# Seventeen Positions of Pressure: Mutations on a Minibinder for a FecR Domain Protein

The target is a bacterial FecR protein domain-containing protein, and the sequence shown may be one domain of it.

Target: MSVFAALESNLFADDFAGKITRVQGQVTVRMPGWENIAAVRAGDSLAVGGLMETAKNSRVQLIFTDGSFMRVLPESTLRVNQYSYTPEDKRSSAIIQVLGGRARFVVYDKMRGSGSRFVVETEHASIGARIADFFVSVSPKETEVAVIGSSLSMRNISSLVVGNVGLGTNQMTVVKKKTPPSQPSTIPAEQRKKYIRDADF

Starting binder, a 73-residue minibinder: MDKIFLKNINDFFEFIKDLAKDNGLEDEFKDQIKKAEDGLKEAENDEYDEDKQLELFDDLMDLYDDIQIEIDD

Computed backbone of the complex, before any changes:
């Protein structure tokens, strides 16, 4: 049994969600069972299950294997819990957990195969997107979701809380523990620009 | 990996062009769109150069954001 073969298989195997395309500042990852953290660098592949953290003045961009992408803003904690991609069918399945802070997700490919799913979960919310450009902001009290383009649906993370809400372009909502998402409201034009600029490197 | 990444960059560029067209912004961004198109042709010739592919994706993302900022809704 070769230690190098096991390490290489684990590092380059089918358990990767995508490629890190840009890093500003200090971004780290801790894989399950690791005692130490590792720095994240542009060009790295992001493994499924790794807990990723951005420091102050730090951010990271990742393109998933299916072409969708995300930006993780400063002071954030995120993990890709599940990811699979079948290139022949263009079928993908992603479950991303935002534990705290802010992230932007862009799911754009209209030709993604049927049965594809892109789910973002937080302490408060479950968000399902097929085509959307959106921000997820997580604090201890609430999750805010703001849609820049297209649409998504969301609900409280608990199946015991009844209520799904659809958000379209320039709509936002807030979800707190044990309550359904608030009635959608319109994002003012200046706030839309601020969302986009805050995610800029 | 590189072939999938380059394909994804091309697909994103097509989405960007459609977004500009659907919002009447093609003329406003025509120079940036042409620059991105030229960059994609160059990246296909240098398909093993990962650094150039990463820069191209960053350029496409900047273009995408500029277009989204110009959209009034």
């Amino acid at each position: 049994m070769s230690v190098f073969a096991a390490l290489e298989s684990n590092l380059f195997a089918d358990d990767f969600a995508g490629k890190i395309t840009r890093v500003q500042g200090q971004v780290t990852v801790r894989m399950p069972g690791w005692e130490n953290i590792a720095a994240v660098r542009a060009g790295d592949s992001l493994a499924v299950g790794g807990l990723m953290e951005t420091a102050k003045n730090s951010r990271v961009q990742l393109i998933f294997t299916d072409g969708s992408f995300m930006r993780v803003l400063p002071e954030s904690t995120l993990r890709v819990n599940q990811y699979s991609y079948t290139p022949e069918d263009k079928r993908s399945s992603a479950i991303i957990q935002v534990l705290g802070g802010r992230a932007r997700f862009v799911v754009y490919d209209k030709m993604r195969g049927s049965g594809s799913r892109f789910v973002v979960e937080t302490e408060h919310a479950s968000i399902g997107a097929r085509i959307a450009d959106f921000f997820v902001s997580v604090s201890p009290k609430e999750t805010e979701v703001a849609v820049i383009g297209s649409s998504l649906s969301m609900r409280n993370i608990s199946s015991l809380v009844v209520g799904n809400v659809g958000l379209g372009t320039n709509q936002m909502t807030v979800v707190k523990k044990k309550t359904p998402p608030s009635q959608p409201s319109t994002i003012p034009a200046e706030q839309r620009k601020k969302y986009i600029r805050d995610a800029d490197f | 990996m590189d072939k999938i990444f380059l394909k994804n960059i091309n697909d994103f560029f097509e989405f960007i062009k459609d977004l500009a067209k659907d919002n009447g912004l093609e003329d406003e961004f025509k120079d940036q769109i042409k620059k991105a198109e030229d960059g994609l042709k160059e990246a296909e010739n240098d398909e093993y150069d990962e650094d150039k592919q990463l820069e191209l994706f960053d350029d496409l993302m900047d273009l995408y954001d500029d277009i989204q900022i110009e959209i009034d809704d």

Every structure and effect below is computed, by comparing the scores a structure prediction model gives to the interfaces; nothing here has been measured, and whether any design really binds is unknown.

## Trial 1: N8Q

The template is the starting design. Binder N8, on helix 1, hydrogen-bonds through its side chain to the backbone of target T65 and rests against G67, while its own backbone bonds to Y108. What happens when the side chain grows by one carbon and keeps its amide?

Result: The mutation is predicted to be tolerated, with no real change in score, and the template stays as it was. Q8 bonds to the backbone of both F64 and T65 and reaches I63 and M111, but the contacts to G67 and Y108 go. The likely reason for the even score is that the same polar group still serves the same strip of target backbone.

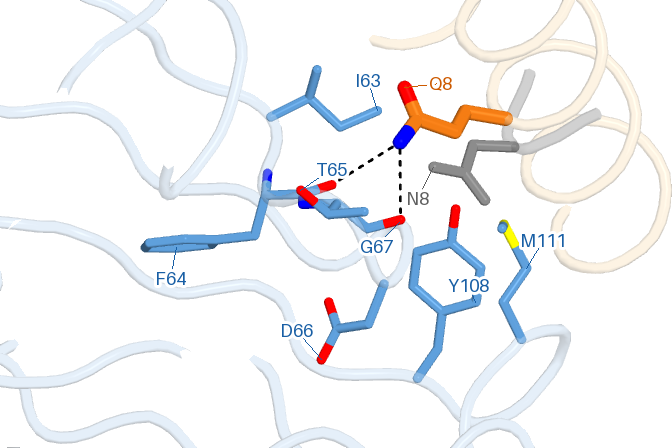
Close-up of N8Q, with the old side chain in gray, the new one in orange and target residues I63, F64, T65, D66, G67, Y108 and M111 in blue. Dashes in these pictures mark polar contacts in a single prediction; the text follows the consensus of the predictions, so the two can differ.

## Trial 2: D2E/D58E

Two aspartates are each lengthened to glutamate. D2, in the N-terminal loop, forms a salt bridge with target K19. D58, on helix 3, only grazes R22 and Q61. Does the extra reach matter?

Result: By the score, the double mutant is neither superior nor inferior, so the template is kept. E2 loses its hold on K19, while E58 gains a salt bridge with R22 and a hydrogen bond to Q61. One ionic contact is perhaps traded for another, though the pair was not separated.

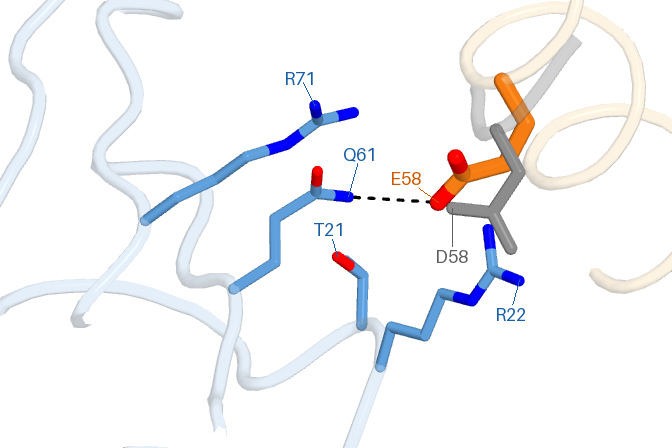
Close-up of D58E with target residues T21, R22, Q61 and R71.

## Trial 3: K7D/N8Q

N8Q returns, now beside a charge reversal. Binder K7, on helix 1, lies near target K90, a residue of the same charge. N8 has the contacts described in Trial 1. Does removing the like charge help?

Result: Predicted affinity is essentially unchanged, and the starting design remains the template. D7 makes no steady contact with the target, and Q8 again bonds to the backbone of F64 and T65. The clash of charges at K7 was probably too weak to cost much, since its removal brings no visible gain.

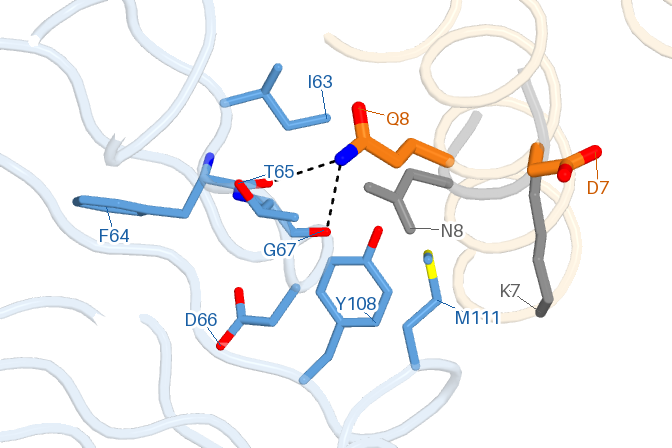
Close-up of N8Q, from the K7D/N8Q double mutant, with target residues I63, F64, T65, D66, G67, Y108 and M111.

## Trial 4: L54N

Binder L54, on helix 3, sits against target T21. Leucine is greasy and threonine is partly polar. Is asparagine, similar in size but polar, a better neighbor?

Result: The mutation is predicted to stabilize the complex, and L54N joins the template. N54 still rests on T21; elsewhere F5 leaves T21 and F15 picks up I131. These contacts hardly explain the gain, but a polar side chain may simply suit threonine better than leucine does.

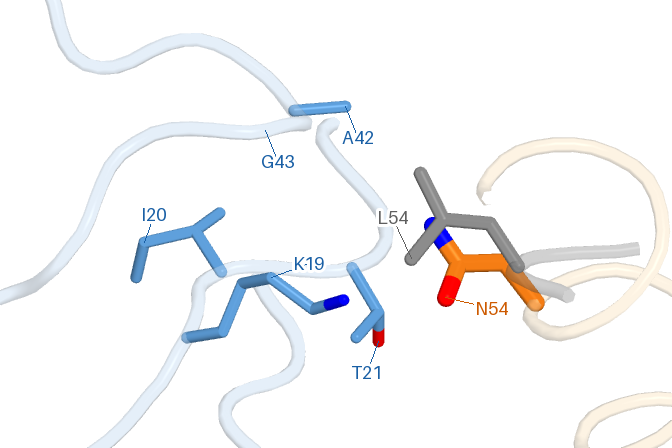
Close-up of L54N with target residues K19, I20, T21, A42 and G43.

## Trial 5: D58T

In the new template, binder D58 on helix 3 forms a salt bridge with target R22 and a hydrogen bond to Q61. What does threonine, shorter in reach and uncharged, do there?

Result: The mutant is less likely to bind, by the model, and the template is unchanged. T58 only brushes R22 and Q61. F5 and F57 gain contact with T21, but F15 loses I131. The loss of the negative charge facing R22 is the probable cause.

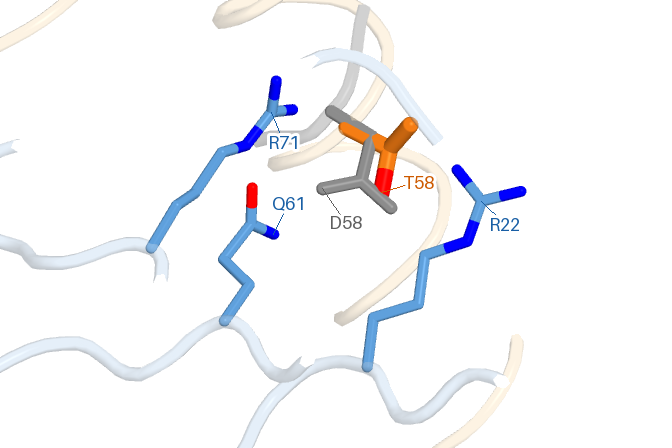
Close-up of D58T with target residues R22, Q61 and R71.

## Trial 6: F15V/Q68K

Binder F15, on helix 1, rests on target Y108 and I131. Q68, on helix 3, touches I148 and hydrogen-bonds to R192 through both side chain and backbone. Can a smaller hydrophobe and a positive charge replace them?

Result: Both together are predicted to be tolerated, and the template stands. V15 keeps Y108 and adds K110. K68 forms a salt bridge with D133, bonds to the backbone of I148 and keeps its own backbone bond to R192. Finding an acidic partner may be what makes lysine acceptable here.

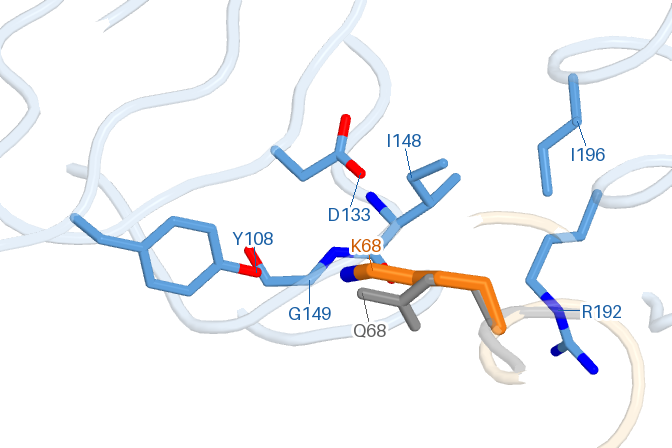
Close-up of Q68K with target residues Y108, D133, I148, G149, R192 and I196.

## Trial 7: D11S/F57I

Binder D11, on helix 1, has only glancing contact with target K90 and Y108. F57, on helix 3, presses on Q61, I63 and F69. Is an aromatic ring required at 57, or will a branched aliphatic side chain do?

Result: The score barely moves, so nothing is carried forward. S11 remains at the margin, near Y108 and D109. I57 gives up Q61 but holds I63 and F69, which suggests that a hydrophobic side chain can serve here without being aromatic.

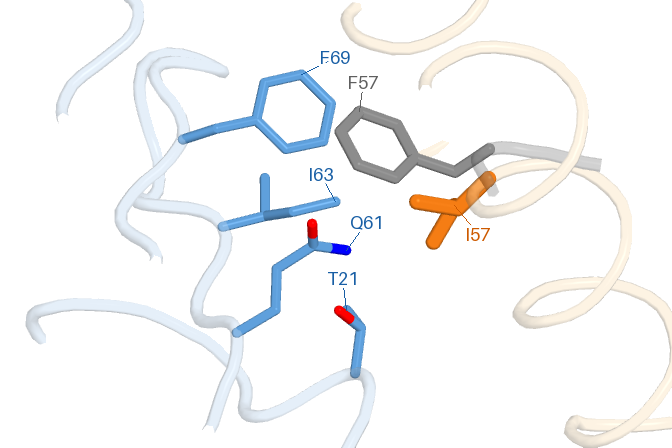
Close-up of F57I with target residues T21, Q61, I63 and F69.

## Trial 8: Y64R

Binder Y64, on helix 3, lies against target V106 and D133 and hydrogen-bonds to D133. Arginine could in principle pair with that aspartate. Would the charge make up for the lost ring?

Result: The mutation is predicted to be strongly damaging, and the template is retained. The model no longer places the binder with any confidence, so the new contacts cannot be read. A plausible reason is that a charged side chain is a poor match for V106, and that R104 nearby adds like charge.

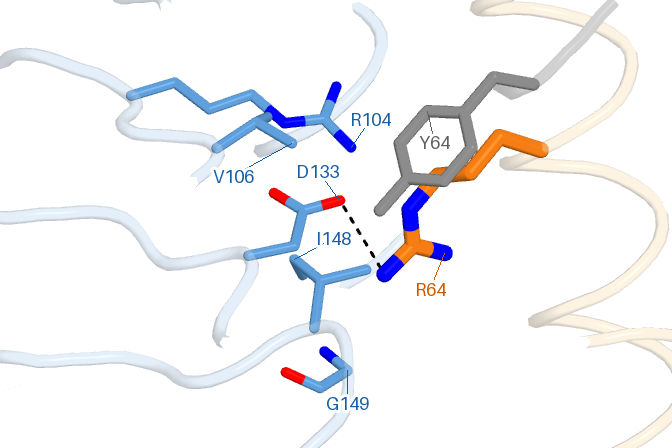
Close-up of Y64R with target residues R104, V106, D133, I148 and G149.

## Trial 9: F57G/Q68K

On helix 3, F57 contacts target Q61, I63 and F69, and Q68 contacts I148 and R192. Glycine removes the first side chain altogether, and lysine replaces the second. How much does the interface depend on them?

Result: Predicted affinity decreases by a large margin, and the template does not change. G57 scarcely meets I63 and F69, and K68 now sits near R192 with like charge and no acidic partner. The mutations were not separated, but Q68K was tolerated alongside F15V, so the emptied hydrophobic site is the likelier culprit.

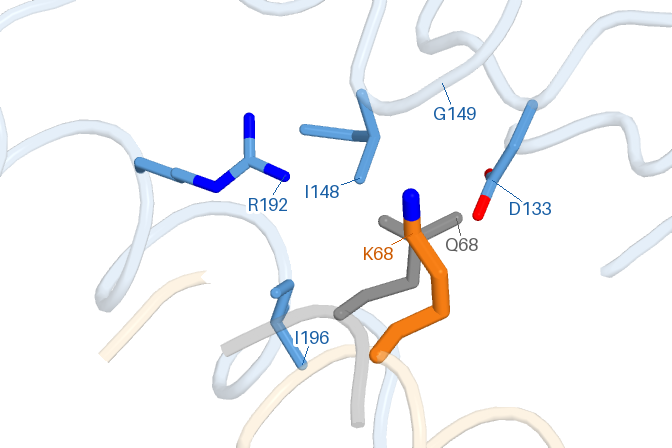
Close-up of Q68K, from the F57G/Q68K double mutant, with target residues D133, I148, G149, R192 and I196.

## Trial 10: I4K/F57M

Binder I4, on helix 1, just reaches target T65. F57 again covers Q61, I63 and F69. Does a flexible hydrophobe work at 57 while a lysine sits at 4?

Result: The double mutant is inferior by the score, and the template holds. K4 still only skims T65, and M57 keeps I63 and F69. Two hydrogen bonds vanish elsewhere, N8 to the backbone of T65 and D58 to Q61. I57 kept the same two contacts and was tolerated, so those at 57 do not explain the drop, and neither mutation can be blamed alone.

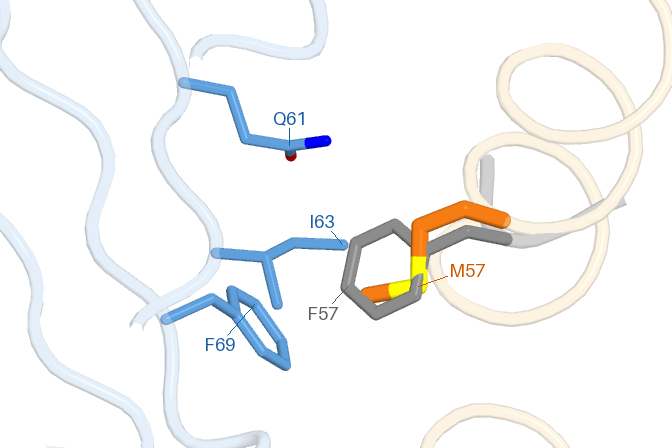
Close-up of F57M with target residues Q61, I63 and F69.

## Trial 11: N8Q/M61I

N8Q is tried again, now in the L54N template and with a second change. N8 bonds to the backbone of target T65 and touches G67, with its own backbone bonded to Y108. M61, on helix 3, rests on F69 and R71. What does the pair do?

Result: The pair is predicted to be advantageous, and both mutations enter the template. Q8 bonds to the backbone of F64 and T65 and touches I63, G67 and M111. I61 keeps F69 but drops R71, while D2 regains its salt bridge with K19. The wider reach of Q8 may help, but M61I was never tested alone, so the credit stays shared.

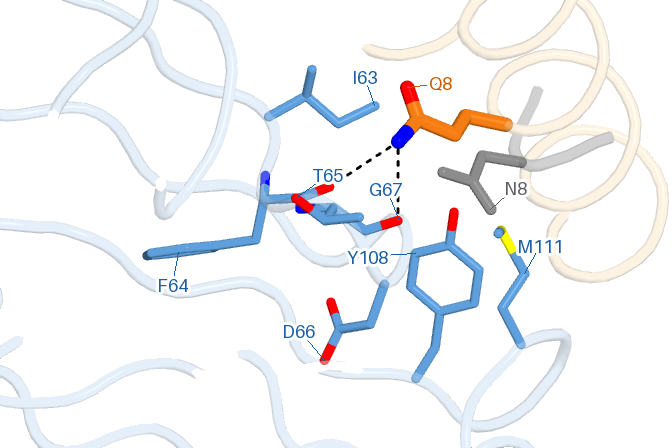
Close-up of N8Q, from the N8Q/M61I double mutant, with target residues I63, F64, T65, D66, G67, Y108 and M111.

## Trial 12: Q68N

Binder Q68 touches target I148 and hydrogen-bonds to R192 through side chain and backbone. Asparagine carries the same amide on a shorter stem. Is the length needed?

Result: No meaningful change is predicted, and the template stays put. N68 reproduces every listed contact of Q68, which probably accounts for the level score, even though D2 loses K19 and D11 gains a salt bridge with K90.

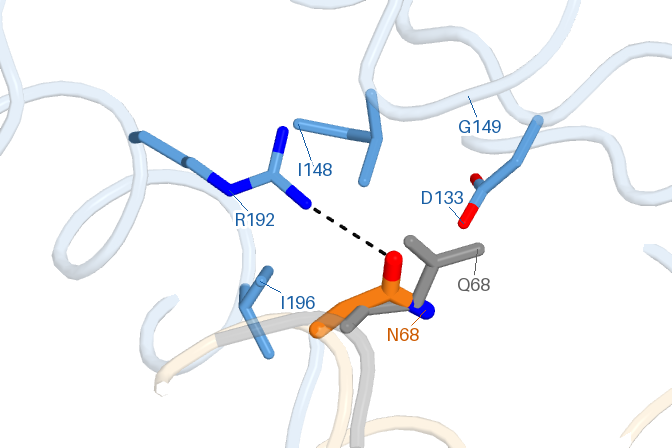
Close-up of Q68N with target residues D133, I148, G149, R192 and I196.

## Trial 13: D62K/D73N

Binder D62, on helix 3, lies near target D200, which shares its negative charge. D73, in the C-terminal loop, has no steady contact. Does reversing one charge and deleting the other shift the balance?

Result: The model rates the double mutant level with the template, which is not replaced. Neither K62 nor N73 makes steady contact with the target. Both positions seem to lie too far out to weigh much.

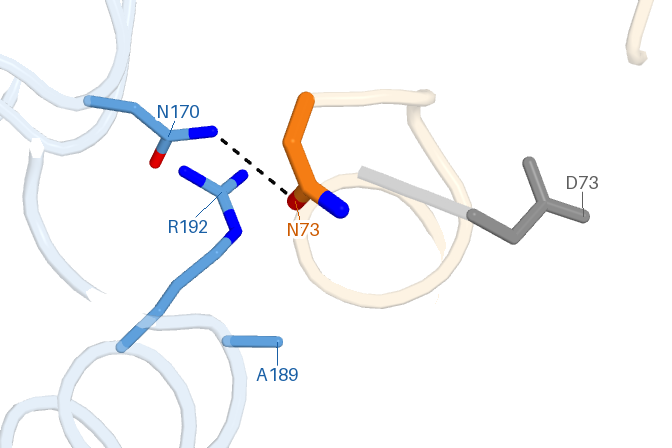
Close-up of D73N, with the old binder laid onto the new pose, and target residues N170, A189 and R192.

## Trial 14: D72S

Binder D72, near the end of helix 3, hydrogen-bonds to target N170 and rests on A189 and R192. Does this edge need the acid, or only something polar?

Result: Serine is predicted to be tolerated, and the template remains. S72 hydrogen-bonds to R192 and stays in contact with it, but loses N170 and A189. A small polar group apparently suffices.

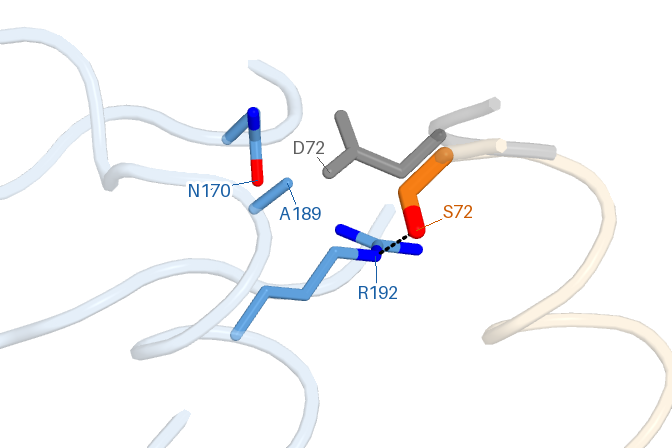
Close-up of D72S with target residues N170, A189 and R192.

## Trial 15: D11N/D58T

In the current template, binder D11 rests on target K110 and M111, and D58 holds R22 by a salt bridge and Q61 by a hydrogen bond. D58T was seen in Trial 5, before N8Q/M61I. Does it behave the same here, next to D11N?

Result: This time the score is about even, and the template is kept. N11 retains both contacts. T58 keeps the bond to Q61 but not the salt bridge. That surviving bond, absent in Trial 5, may soften the loss of charge, though the altered background and D11N could also contribute.

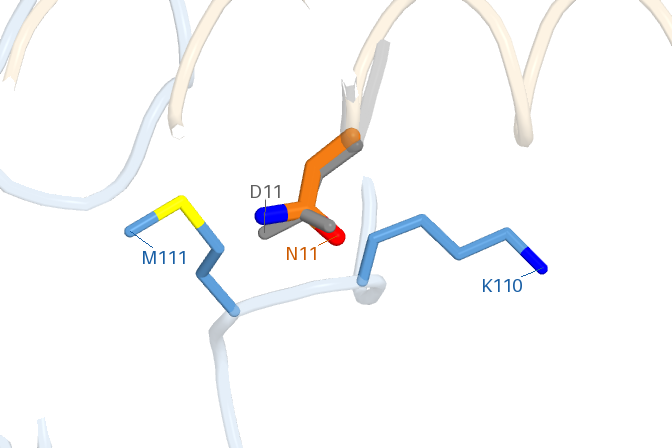
Close-up of D11N with target residues K110 and M111.

## Trial 16: F57R/Y64M

Binder F57 now covers target T21, I63 and F69, and Y64 contacts V106 and D133, with a hydrogen bond to the latter. Arginine brings charge to 57; methionine keeps 64 hydrophobic but removes the hydroxyl. Can the helix 3 face absorb both?

Result: The pair is predicted to destabilize the complex severely, and it is set aside. R57 retains only I63, and M64 retains only V106. F5 also leaves K19 and T21. A charge among hydrophobic residues probably hurts, but the share due to each mutation is unknown.

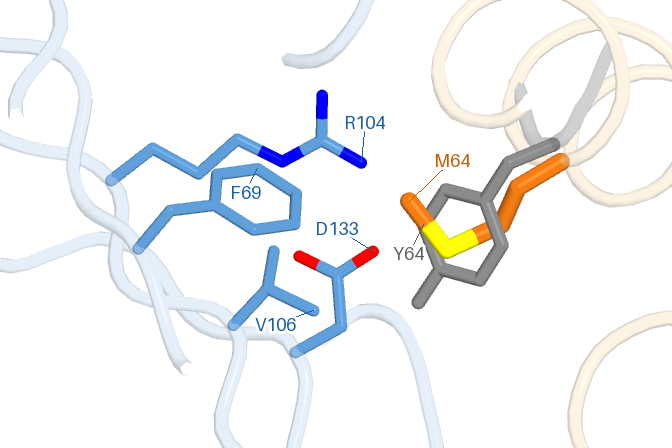
Close-up of Y64M with target residues F69, R104, V106 and D133.

## Trial 17: Q8K

Binder Q8 bonds to the backbone of target F64 and T65 and touches I63, G67 and M111. Lysine is longer and charged, and D66 is close by. Does it find a better arrangement?

Result: The mutation is predicted to be damaging, and the template is unchanged. K8 bonds to the backbone of T65 and touches D66, G67 and Y85, with its own backbone bonded to Y108, but it loses F64, I63 and M111. D2 and F5 also let go of K19. Lysine's charge is probably a poorer fit beside I63 and M111 than a neutral amide.

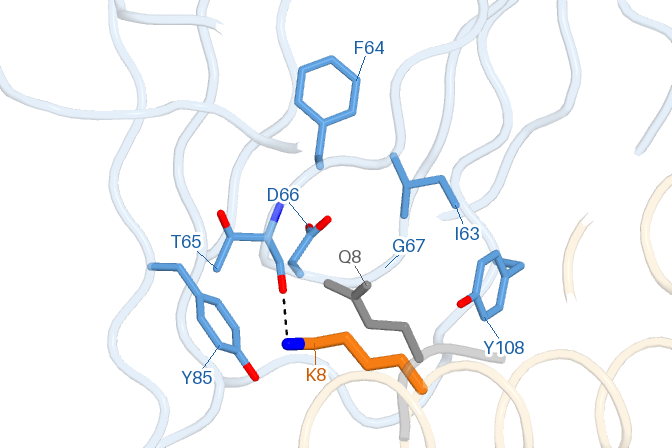
Close-up of Q8K with target residues I63, F64, T65, D66, G67, Y85 and Y108.

## The design that results

The best design overall carries L54N, N8Q and M61I, and is predicted to be superior to the starting binder. In its modelled complex, N54 also hydrogen-bonds to the backbone of target T21.

Final binder: MDKIFLKQINDFFEFIKDLAKDNGLEDEFKDQIKKAEDGLKEAENDEYDEDKQNELFDDLIDLYDDIQIEIDD

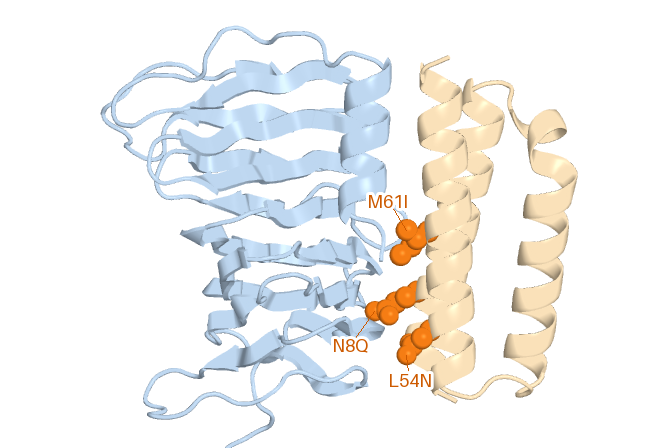
The whole final complex, with the target in pale blue, the binder in pale orange and the side chains that differ from the start as orange spheres.

## What this target wants from a binder

The predictions favor a binder whose helix 3 offers a hydrophobic side chain at 57, over target I63 and F69, and tyrosine at 64, against V106 and D133. At 57, phenylalanine serves well and isoleucine was tolerated beside D11S; glycine, methionine and arginine all appeared in losing pairs, so their separate costs are uncertain. At 64, arginine alone was badly damaging, and methionine failed in company with F57R.

Around these sites, polar groups do the work. Position 8 favors a neutral amide that can bond to the backbone of F64 and T65: asparagine and glutamine are both workable, and lysine is worse. Position 54 favors asparagine over leucine beside T21. Position 58 is best kept acidic to face R22; threonine cost affinity in one predicted background but not in another. Isoleucine at 61 came with a gain, shared with N8Q.

The rim is more forgiving. Position 68 accepts glutamine or asparagine, and lysine in one pair of two; position 72 accepts serine. Changes at 7, 11, 15, 62 and 73 were tolerated, though only in pairs. The contacts of F12, D65 and I69 were never tested, so their importance remains an assumption. What the predictions advise against most clearly is arginine at 64 and lysine at 8; emptying or charging position 57 also looks risky.